# Fitting an antibody to a mixed polar and aromatic surface

This site poses a problem of mixed chemistry: acidic side chains, amides and hydroxyls lie among exposed aromatic rings. A binder must cover the rings while replacing the hydrogen bonds that the polar groups otherwise make with water. The target is a phosphotyrosine protein phosphatase I domain-containing protein from the Microgenomates group, and the binder is an antibody Fv. Nothing here is measured: all structures and binding effects are computational predictions.

Target sequence: MRMESGHEAEDFRKKSVLAVCWAGTDRSQYIAEELNRRNYFATSAGVLKNNNHAVSNYVTPADLSNVGIVVFASIHERNVFCKDEKLKAIVKKNGIEVRVLNITESDKDRAHNYGKVEELKAEISKQLDCIGLKDLTNQ

Starting design: VH: EVQLVESGGGLVQPGGSLRLSCAASGFSIRSAYMHWVRQAPGKGLEWVASISPGGSNTYYADSVKGRFTISADTSKNTAYLQMNSLRAEDTAVYYCARTKAGMEFDYWGQGTLVTVSS VL: DIQMTQSPSSLSASVGDRVTITCRASQSISSFLAWYQQKPGKAPKLLIYSASSLQSGVPSRFSGSRSGTDFTLTISSLQPEDFATYYCQQHRSFPFTFGQGTKVEIK

Co-folded model of the target and the binder:
């Protein structure tokens, strides 16, 4: 064990990621899947509390335990998330890094409507590189 | 309401095979890790296998590596455990469970019994 | 692999007693520890996550604490529905490992 004291736990935390979009059913799942391909431990959630027509994937305090990074699909989701004072306080208390992509609901809708999901996934991969969440597979 | 329902357990001879299913409702298995945890009669809990959201990564206990395969079918919202080359020591109740980002098993199924004996 | 040593293996207690169960990790696991309750014939139920955080719907008489690699589950005033087996579990790294369990019985 070469790293000092409490930093081993923080190194694991930096591999643990919560991806967040509106409903937690599309954009954040694509983001989490790509992060898992990059050898992170990633899952997905949404900021929509009540979804009468779909399976709920609303973000909870437990989702934020032991993660080091939250990645929002777009600024819209980050803004909605930050209105929940309990979740915001947990992010601050645990020192969770916040990252924001620019993958909108409109981007998702176009990809789905025109059969271009692979192009959306490629854009997600490009944007993850841009925000420094590099592929960990060969490290 | 989150629910996990296991099925596929039964009596099997040593060397045999079984496939367990874990049908999920109330959430999408694409958003969570899915796990199998087993409990031999009168014994404690033993983690068996895990699969990441989207299926990119699978993890196995040493005791089952090479014999068991975890998989998921997101269209059926169901996780599976294919068990081959079964041994008497694989006799247990098999639970499926999920975790979100915290890696705590926050929901468990009811379990399905696998008995391996001659 | 990270070994979880749980003690005691069983205890007898009366309703109203304060009950303490401990787990020791064989190496640092930070706060990546959960506590579960299991009643006979039932699946385990998450009580405590992140070593000390109370899961939603769990009574406040349950608490968890950490001192280095030593973790404690405390039931401040044991109730009839608390007679069960309790497990700790580390989730710092694969393979995930559980303590051996502590059976809490009626005296």
């Amino acid at each position: 064990m070469r790293m000092e004291s409490g930093h081993e736990a923080e190194d694991f935390r930096k591999k643990s990621v919560l991806a967040v979009c509106w409903a937690g059913t599309d954009r954040s799942q694509y983001i989490a899947e790509e992060l898992n391909r990059r050898n992170y431990f990633a899952t997905s959630a949404g900021v929509l509390k009540n979804n009468n027509h779909a399976v709920s994937n609303y973000v909870t305090p437990a989702d934020l335990s032991n993660v080091g990074i939250v990645v929002f699909a777009s600024i819209h989701e980050r803004n909605v998330f930050c209105k929940d004072e309990k979740l915001k306080a947990i992010v601050k208390k645990n020192g969770i890094e916040v990252r924001v992509l620019n993958i909108t609901e409109s981007d998702k809708d176009r990809a789905h409507n025109y059969g271009k999901v692979e192009e959306l996934k490629a854009e997600i991969s490009k944007q993850l590189d841009c925000i420094g969440l590099k592929d960990l597979t060969n490290q | 309401e989150v629910q996990l329902v296991e099925s596929g357990g039964g009596l099997v001879q040593p060397g045999g095979s079984l496939r367990l299913s874990c049908a999920a409702s109330g959430f999408s298995i694409r958003s969570a890790y899915m796990h199998w945890v087993r409990q031999a009669p009168g014994k404690g809990l033993e983690w068996v296998a895990s699969i990441s959201p989207g299926g990119s990564n699978t993890y196995y206990a040493d005791s089952v590596k090479g014999r068991f395969t975890i998989s998921a079918d997101t269209s059926k919202n169901t996780a599976y455990l294919q068990m081959n080359s079964l041994r008497a020591e694989d006799t247990a109740v098999y639970y499926c469970a999920r975790t979100k980002a915290g890696m705590e098993f926050d929901y468990w199924g009811q379990g399905t019994l696998v008995t391996v004996s001659s | 692999d990270i070994q979880m040593t749980q003690s005691p293996s069983s205890l007898s207690a009366s309703v109203g007693d304060r009950v303490t169960i401990t787990c020791r990790a064989s190496q640092s696991i930070s706060s990546f520890l959960a506590w579960y309750q299991q009643k006979p014939g039932k699946a385990p139920k998450l009580l405590i996550y992140s070593a000390s955080s109370l899961q939603s719907g769990v009574p406040s008489r349950f608490s968890g604490s950490r001192s280095g690699t030593d973790f404690t589950l405390t039931i401040s005033s044991l109730q009839p529905e608390d007679f069960a087996t309790y497990y700790c579990q580390q989730h710092r790294s694969f393979p995930f490992t559980f303590g051996q369990g502590t059976k809490v019985e009626i005296k």

H: and L: mark the antibody's heavy and light chains, numbered sequentially along each; unprefixed residues belong to the target. Each mutant is made from and compared with the baseline, the best design so far.

## The heavy-chain loops and their light-chain neighbours

Problem. Sort this mutant into a predicted bin, stronger binder, weaker binder or no change: Y to R at position H:33, N to E at H:57 and F to L at L:94.

Solution. Much weaker binder. In the starting design, H:Y33 and L:F94 both lie against F41, while H:Y33 hydrogen-bonds to N36 and H:N57 to N39. The mutant has no reliable modelled pose. Removing both rings from F41 is a plausible cause, but the substitutions cannot be separated.

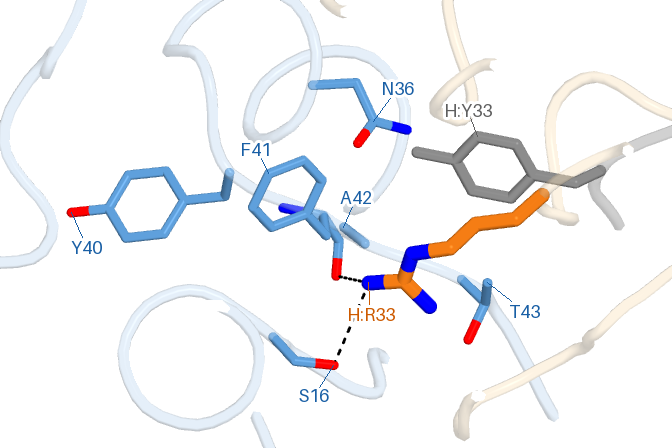
Y to R at H:33 near N36, F41 and T43, with the old side chain gray, the new one orange and target residues blue. The close-ups each come from a single predicted structure, whose polar contacts are dashed; the text follows the consensus of the predictions, so the two can differ.

Problem. What is the predicted effect on binding of S to T at position H:28, G to L at H:54, K to R at H:100 and F to W at L:32?

Solution. Positive, and all four enter the baseline. H:R100 keeps lysine's salt bridge to D63 and hydrogen bond to N57, adding packing on D63 and a bond to the Y58 backbone, as suits a broad group with several donors. H:L54 rests on E33, which glycine hardly reached. H:T28 remains peripheral, and L:W32 keeps R13 and N66 but loses F12. The unchanged H:S31 gains hydrogen bonds to Q29, S44 and N57. No substitution can claim the credit alone.

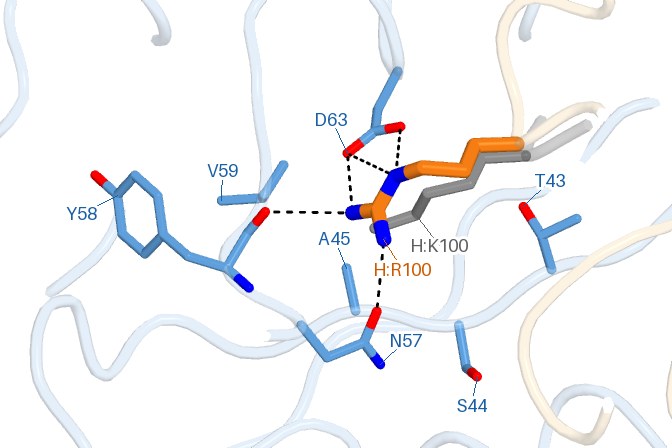
K to R at H:100, with N57, Y58 and D63.

Problem. Is a gain, a loss or no change predicted from S to E at position H:56, A to Y at H:101, W to S at L:32 and Y to K at L:49?

Solution. A large loss. The baseline sets H:S56 against N36 and R37, H:A101 against D63, L:W32 against R13 and N66, and L:Y49 against A62 and S65. The mutant enlarges both small residues and removes both rings, and it finds no dependable pose. Any of these changes could be responsible.

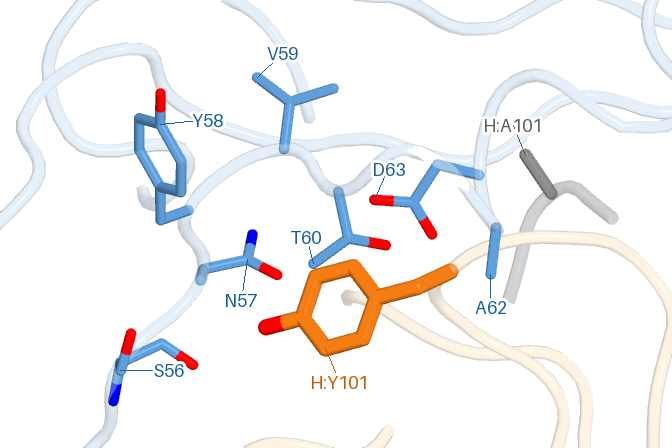
A to Y at H:101, laid onto the baseline's pose, near N57, A62 and D63.

Problem. Indicate whether Y to V at position H:33 raises, lowers or preserves predicted binding.

Solution. Lowers it. Tyrosine covers F41 and T43, whereas valine reaches only F41. The hydrogen bonds from H:S31 also vanish, and new links from H:R30 to E33 and H:S56 to the N36 backbone do not compensate. The ring probably helps seat the whole loop.

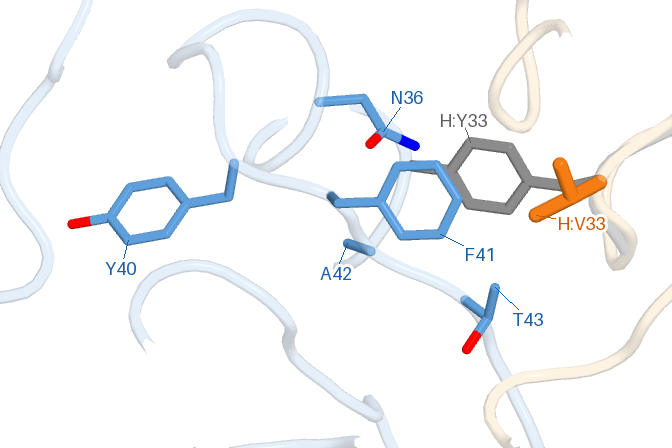
Y to V at H:33, with F41 and T43.

Problem. Predicted stronger binder, weaker binder or no change: where does the mutant with S to L at position H:31, G to S at H:102 and H to T at L:91 belong?

Solution. Much weaker binder, with no trustworthy pose. Leucine cannot reproduce the side-chain hydrogen bonds of H:S31 among Q29, S44 and N57. H:G102 and L:H91 only brush the target around N66, although replacing glycine could also strain its loop. The cause remains unresolved.

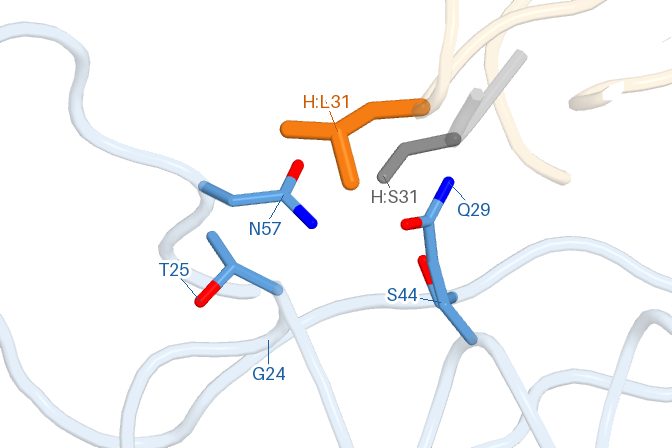
S to L at H:31, with Q29, S44 and N57.

## CDR-H3 and the surface around D63

Problem. What is the predicted effect of A to R at position H:101?

Solution. Strongly negative. H:A101 sits against D63, so a positive charge might look attractive, yet this substitution alone leaves no credible pose. H:R100 already pairs with D63, and a second long cation probably finds too little room.

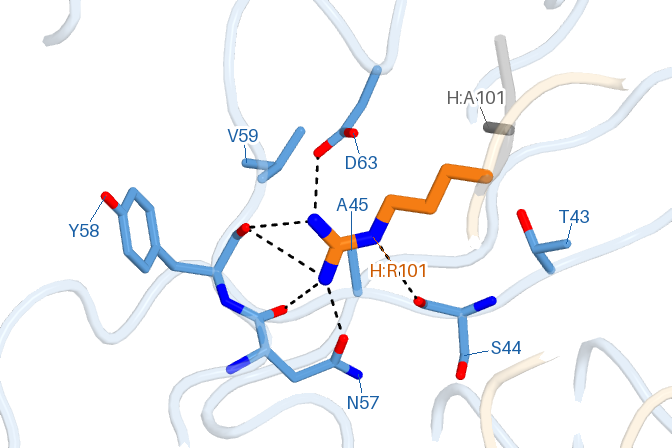
A to R at H:101, with T43, N57 and D63.

Problem. Predicted gain, loss or no change from Y to W at position H:33, A to Y at H:101 and Q to S at L:27?

Solution. A large loss, and the pose is again uncertain. L:Q27 has no lasting target contact, so suspicion falls on the added bulk where H:Y33 meets F41 and T43 and where H:A101 meets D63.

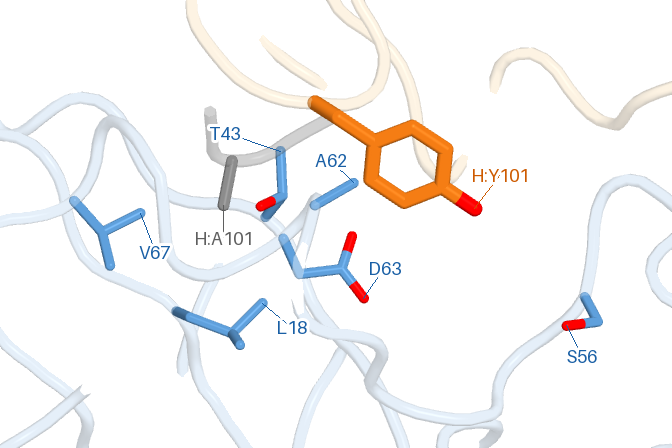
A to Y at H:101, with L18, T43 and D63.

Problem. Does A to H at position H:101 raise, lower or preserve predicted binding?

Solution. Lowers it. Histidine keeps the D63 contact, reaches L18, T43 and S44, and hydrogen-bonds to T43. However, H:P53 loses its packing on T43, H:Y59 on F41 and H:R100 on D63. The ring seems to win its own contacts by displacing others.

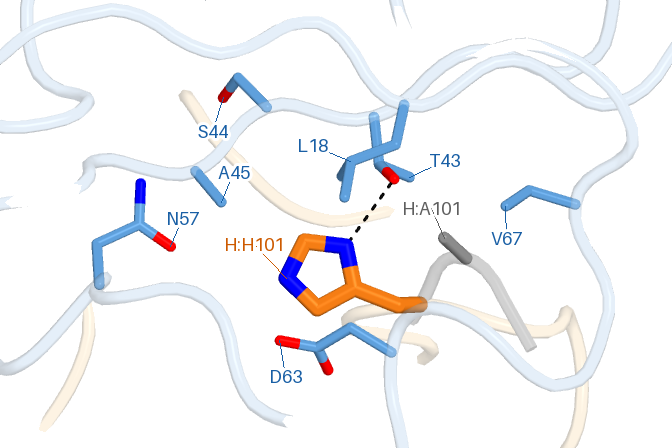
A to H at H:101, with L18, T43, S44 and D63.

Problem. Sort S to L at position H:31, A to S at H:101 and R to T at L:92, taken together, into stronger binder, weaker binder or no change.

Solution. A much weaker binder is predicted, with no settled pose. The mutant removes the bonding hydroxyl of H:S31, makes H:101 polar beside D63, and replaces L:R92, which packs against A9 and bonds to its backbone. Both mutants with leucine at H:31 fare badly, but neither isolates it.

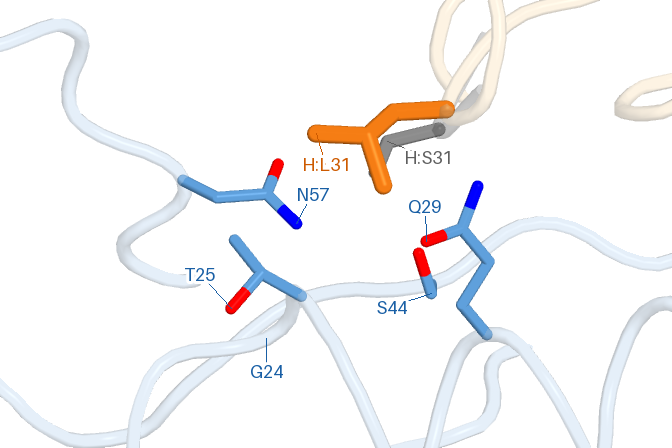
S to L at H:31, with G24, Q29, S44 and N57.

Problem. How is binding predicted to respond to F to W at position H:27, L to Q at H:54 and G to D at H:102?

Solution. Very negatively. In the baseline, H:F27 grazes V55, H:L54 lies on E33, and H:G102 passes close to A62, D63, S65 and N66. No convincing pose remains. Aspartate near D63 could bring repulsion and crowding, though the other substitutions may contribute.

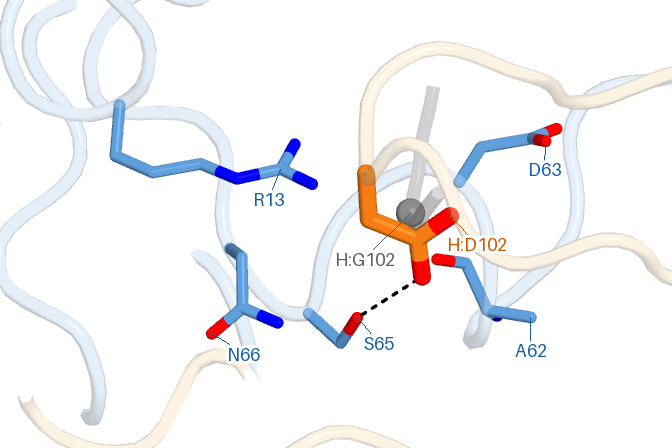
G to D at H:102, with A62, D63, S65 and N66.

Problem. Gain, loss or no change in predicted binding from E to Q at position H:104, S to E at L:30 and H to N at L:91?

Solution. Gain, and this mutant becomes the baseline. H:E104 only skims A62 and S65, while H:Q104 hydrogen-bonds to S65. A neutral amide can donate as well as accept, and may sit more comfortably near D63. L:E30 touches A9, where serine had no stable contact, and L:N91 stays lightly against N66 but leaves F12. Their separate contributions are unknown here.

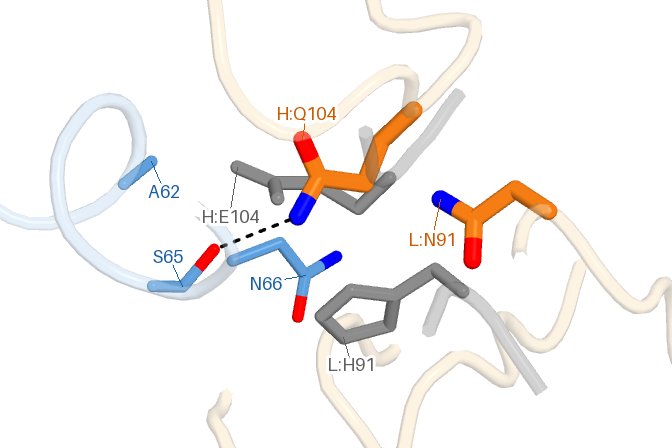
E to Q at H:104 and H to N at L:91, with A62, S65 and N66.

## CDR-H1 and CDR-H2, from Q29 to T43

Problem. Indicate whether P to D at position H:53 raises, lowers or preserves predicted binding.

Solution. Lowers it. Proline lightly touches N36, A42 and T43, and aspartate adds a hydrogen bond to N36. The contacts do not explain the decline; lost loop rigidity or a charge near E33 might.

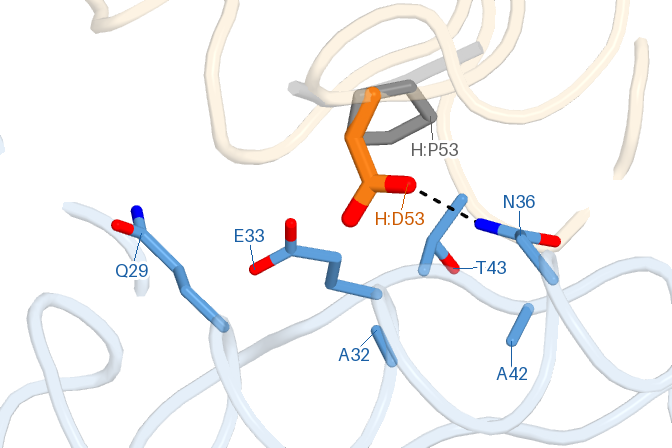
P to D at H:53, with E33, N36, A42 and T43.

Problem. Which predicted bin fits S to D at position H:31, Y to A at H:33 and N to Q at H:57: stronger binder, weaker binder or no change?

Solution. Much weaker binder, despite new hydrogen bonds. H:D31 bonds to Q29, S44 and N57, which serine only brushes in this baseline. H:Q57 trades the N36 backbone for K15 and the Y40 backbone. But H:A33 touches F41 in place of tyrosine's N36 and T43, H:A101 loses its backbone bond to T43, and L:F94 leaves F41. Losing the tyrosine is a likely contributor, given the valine result.

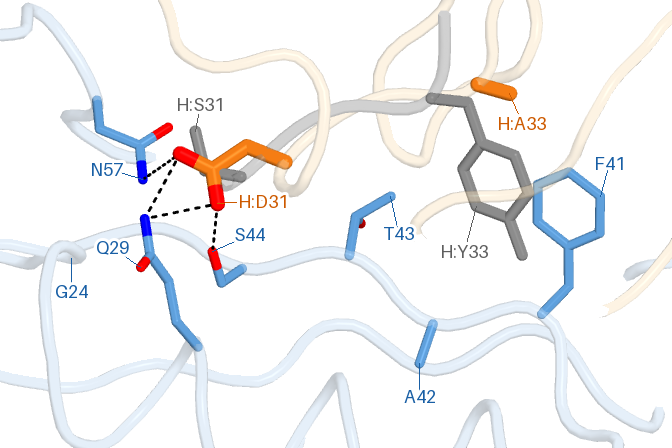
S to D at H:31 and Y to A at H:33, with Q29, F41, T43, S44 and N57.

Problem. What is the predicted effect of R to N at position H:30?

Solution. Neutral, so the baseline keeps arginine. H:R30 lies along Q29 and hydrogen-bonds to it, while asparagine only grazes Q29 and S44. A new bond from H:S56 to the E33 backbone may offset this, or the arginine contact may be worth little.

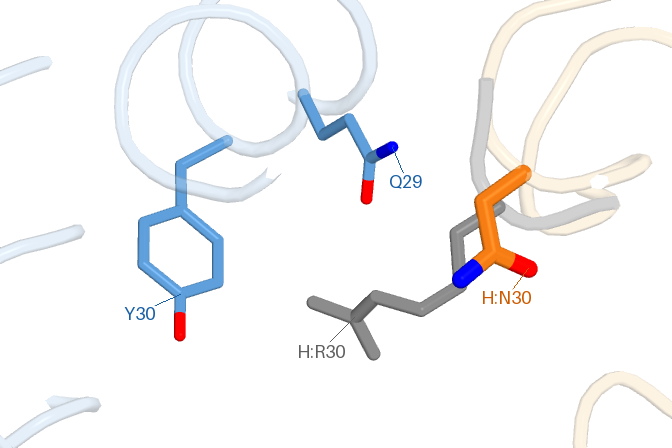
R to N at H:30, with Q29 and Y30.

Problem. Is a gain, a loss or no change expected from R to N at position H:30, N to A at H:57 and F to W at L:94?

Solution. Loss. H:N30 packs against Q29 without arginine's hydrogen bond, H:A57 gives up the bond to the N36 backbone, and L:W94 hardly meets F41, which phenylalanine covered. Since the H:30 substitution is neutral alone, the other two are the likelier causes.

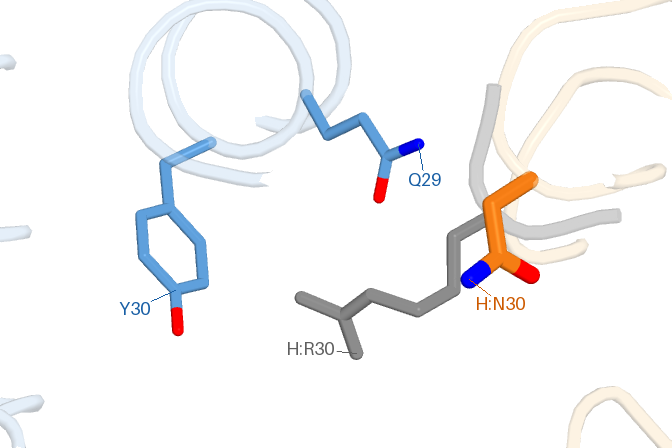
R to N at H:30, shown beside Q29 and Y30.

## The light-chain edge

Problem. Does Y to F at position L:49 raise, lower or preserve predicted binding?

Solution. Preserves it, and the baseline keeps tyrosine. Both rings of this framework position rest on A62 and S65, suggesting that the hydroxyl adds little.

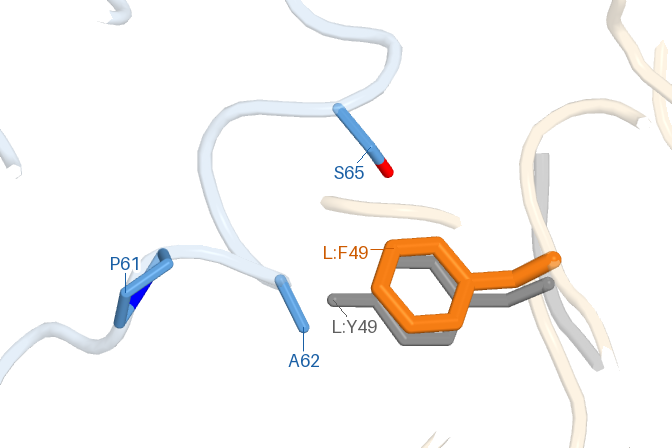
Y to F at L:49, with P61, A62 and S65.

Problem. Sort E to S at position L:30 into a predicted bin: stronger binder, weaker binder or no change.

Solution. Stronger binder, and the substitution is kept. Restoring serine gives up the A9 contact, and H:A101 loses its backbone bond to T43. In exchange, H:M103 packs against F12, and L:W32 hydrogen-bonds to N66 and the S65 backbone. Glutamate may be unwelcome because A9 lies among E8, E10 and D11. The earlier three-part gain therefore probably comes from H:Q104, L:N91 or both.

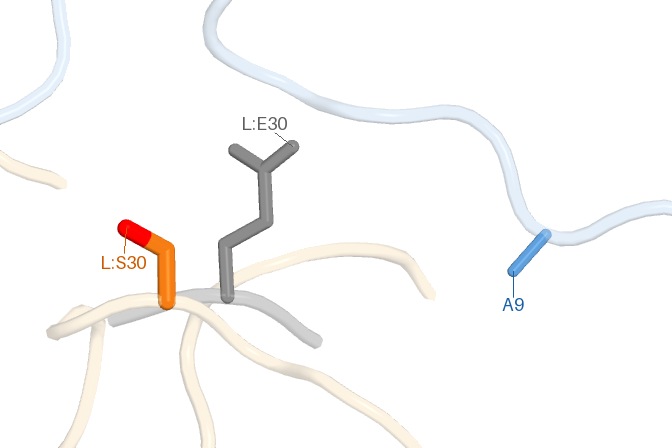
E to S at L:30, with A9.

## What the target wants from a binder

That mutant is the best overall, predicted to bind far better than the start and with a confidently modelled interface. It carries H:T28, H:L54, H:R100, H:Q104, L:W32 and L:N91.

Final design: VH: EVQLVESGGGLVQPGGSLRLSCAASGFTIRSAYMHWVRQAPGKGLEWVASISPLGSNTYYADSVKGRFTISADTSKNTAYLQMNSLRAEDTAVYYCARTRAGMQFDYWGQGTLVTVSS VL: DIQMTQSPSSLSASVGDRVTITCRASQSISSWLAWYQQKPGKAPKLLIYSASSLQSGVPSRFSGSRSGTDFTLTISSLQPEDFATYYCQQNRSFPFTFGQGTKVEIK

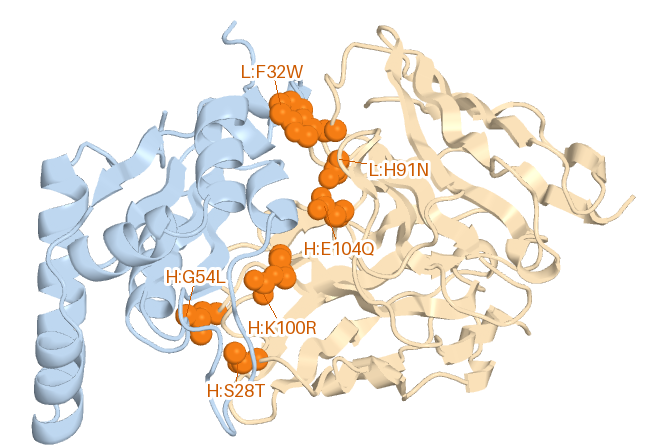
The whole final complex, with the target pale blue, the binder pale orange and side chains that differ from the start as orange spheres.

The predictions favor a CDR-H3 with arginine at H:100 to engage D63, N57 and the Y58 backbone, a small alanine at H:101 against L18 and D63, and a neutral amide at H:104 near A62 and S65. N66 takes hydrogen bonds from L:W32 and the backbones of H:G102 and L:N91. Of these, only the alanine is tested by single substitutions.

Around that polar centre, the favored design supplies rings and nonpolar side chains: H:Y33 and H:P53 on T43, H:L54 on E33, H:Y59 and L:F94 on F41, and H:M103, L:F94 and L:F96 on F12. H:N57 bonds to the N36 backbone. There is latitude at H:30, which accepts asparagine, and at L:49, which accepts either tyrosine or phenylalanine.

The predictions disfavor bulk at H:101, shrinking H:Y33, and acids at H:53 or L:30, with weaker evidence against replacing H:S31 or H:G102. They also warn against choosing a side chain for its new contacts when those come at the expense of the fit elsewhere.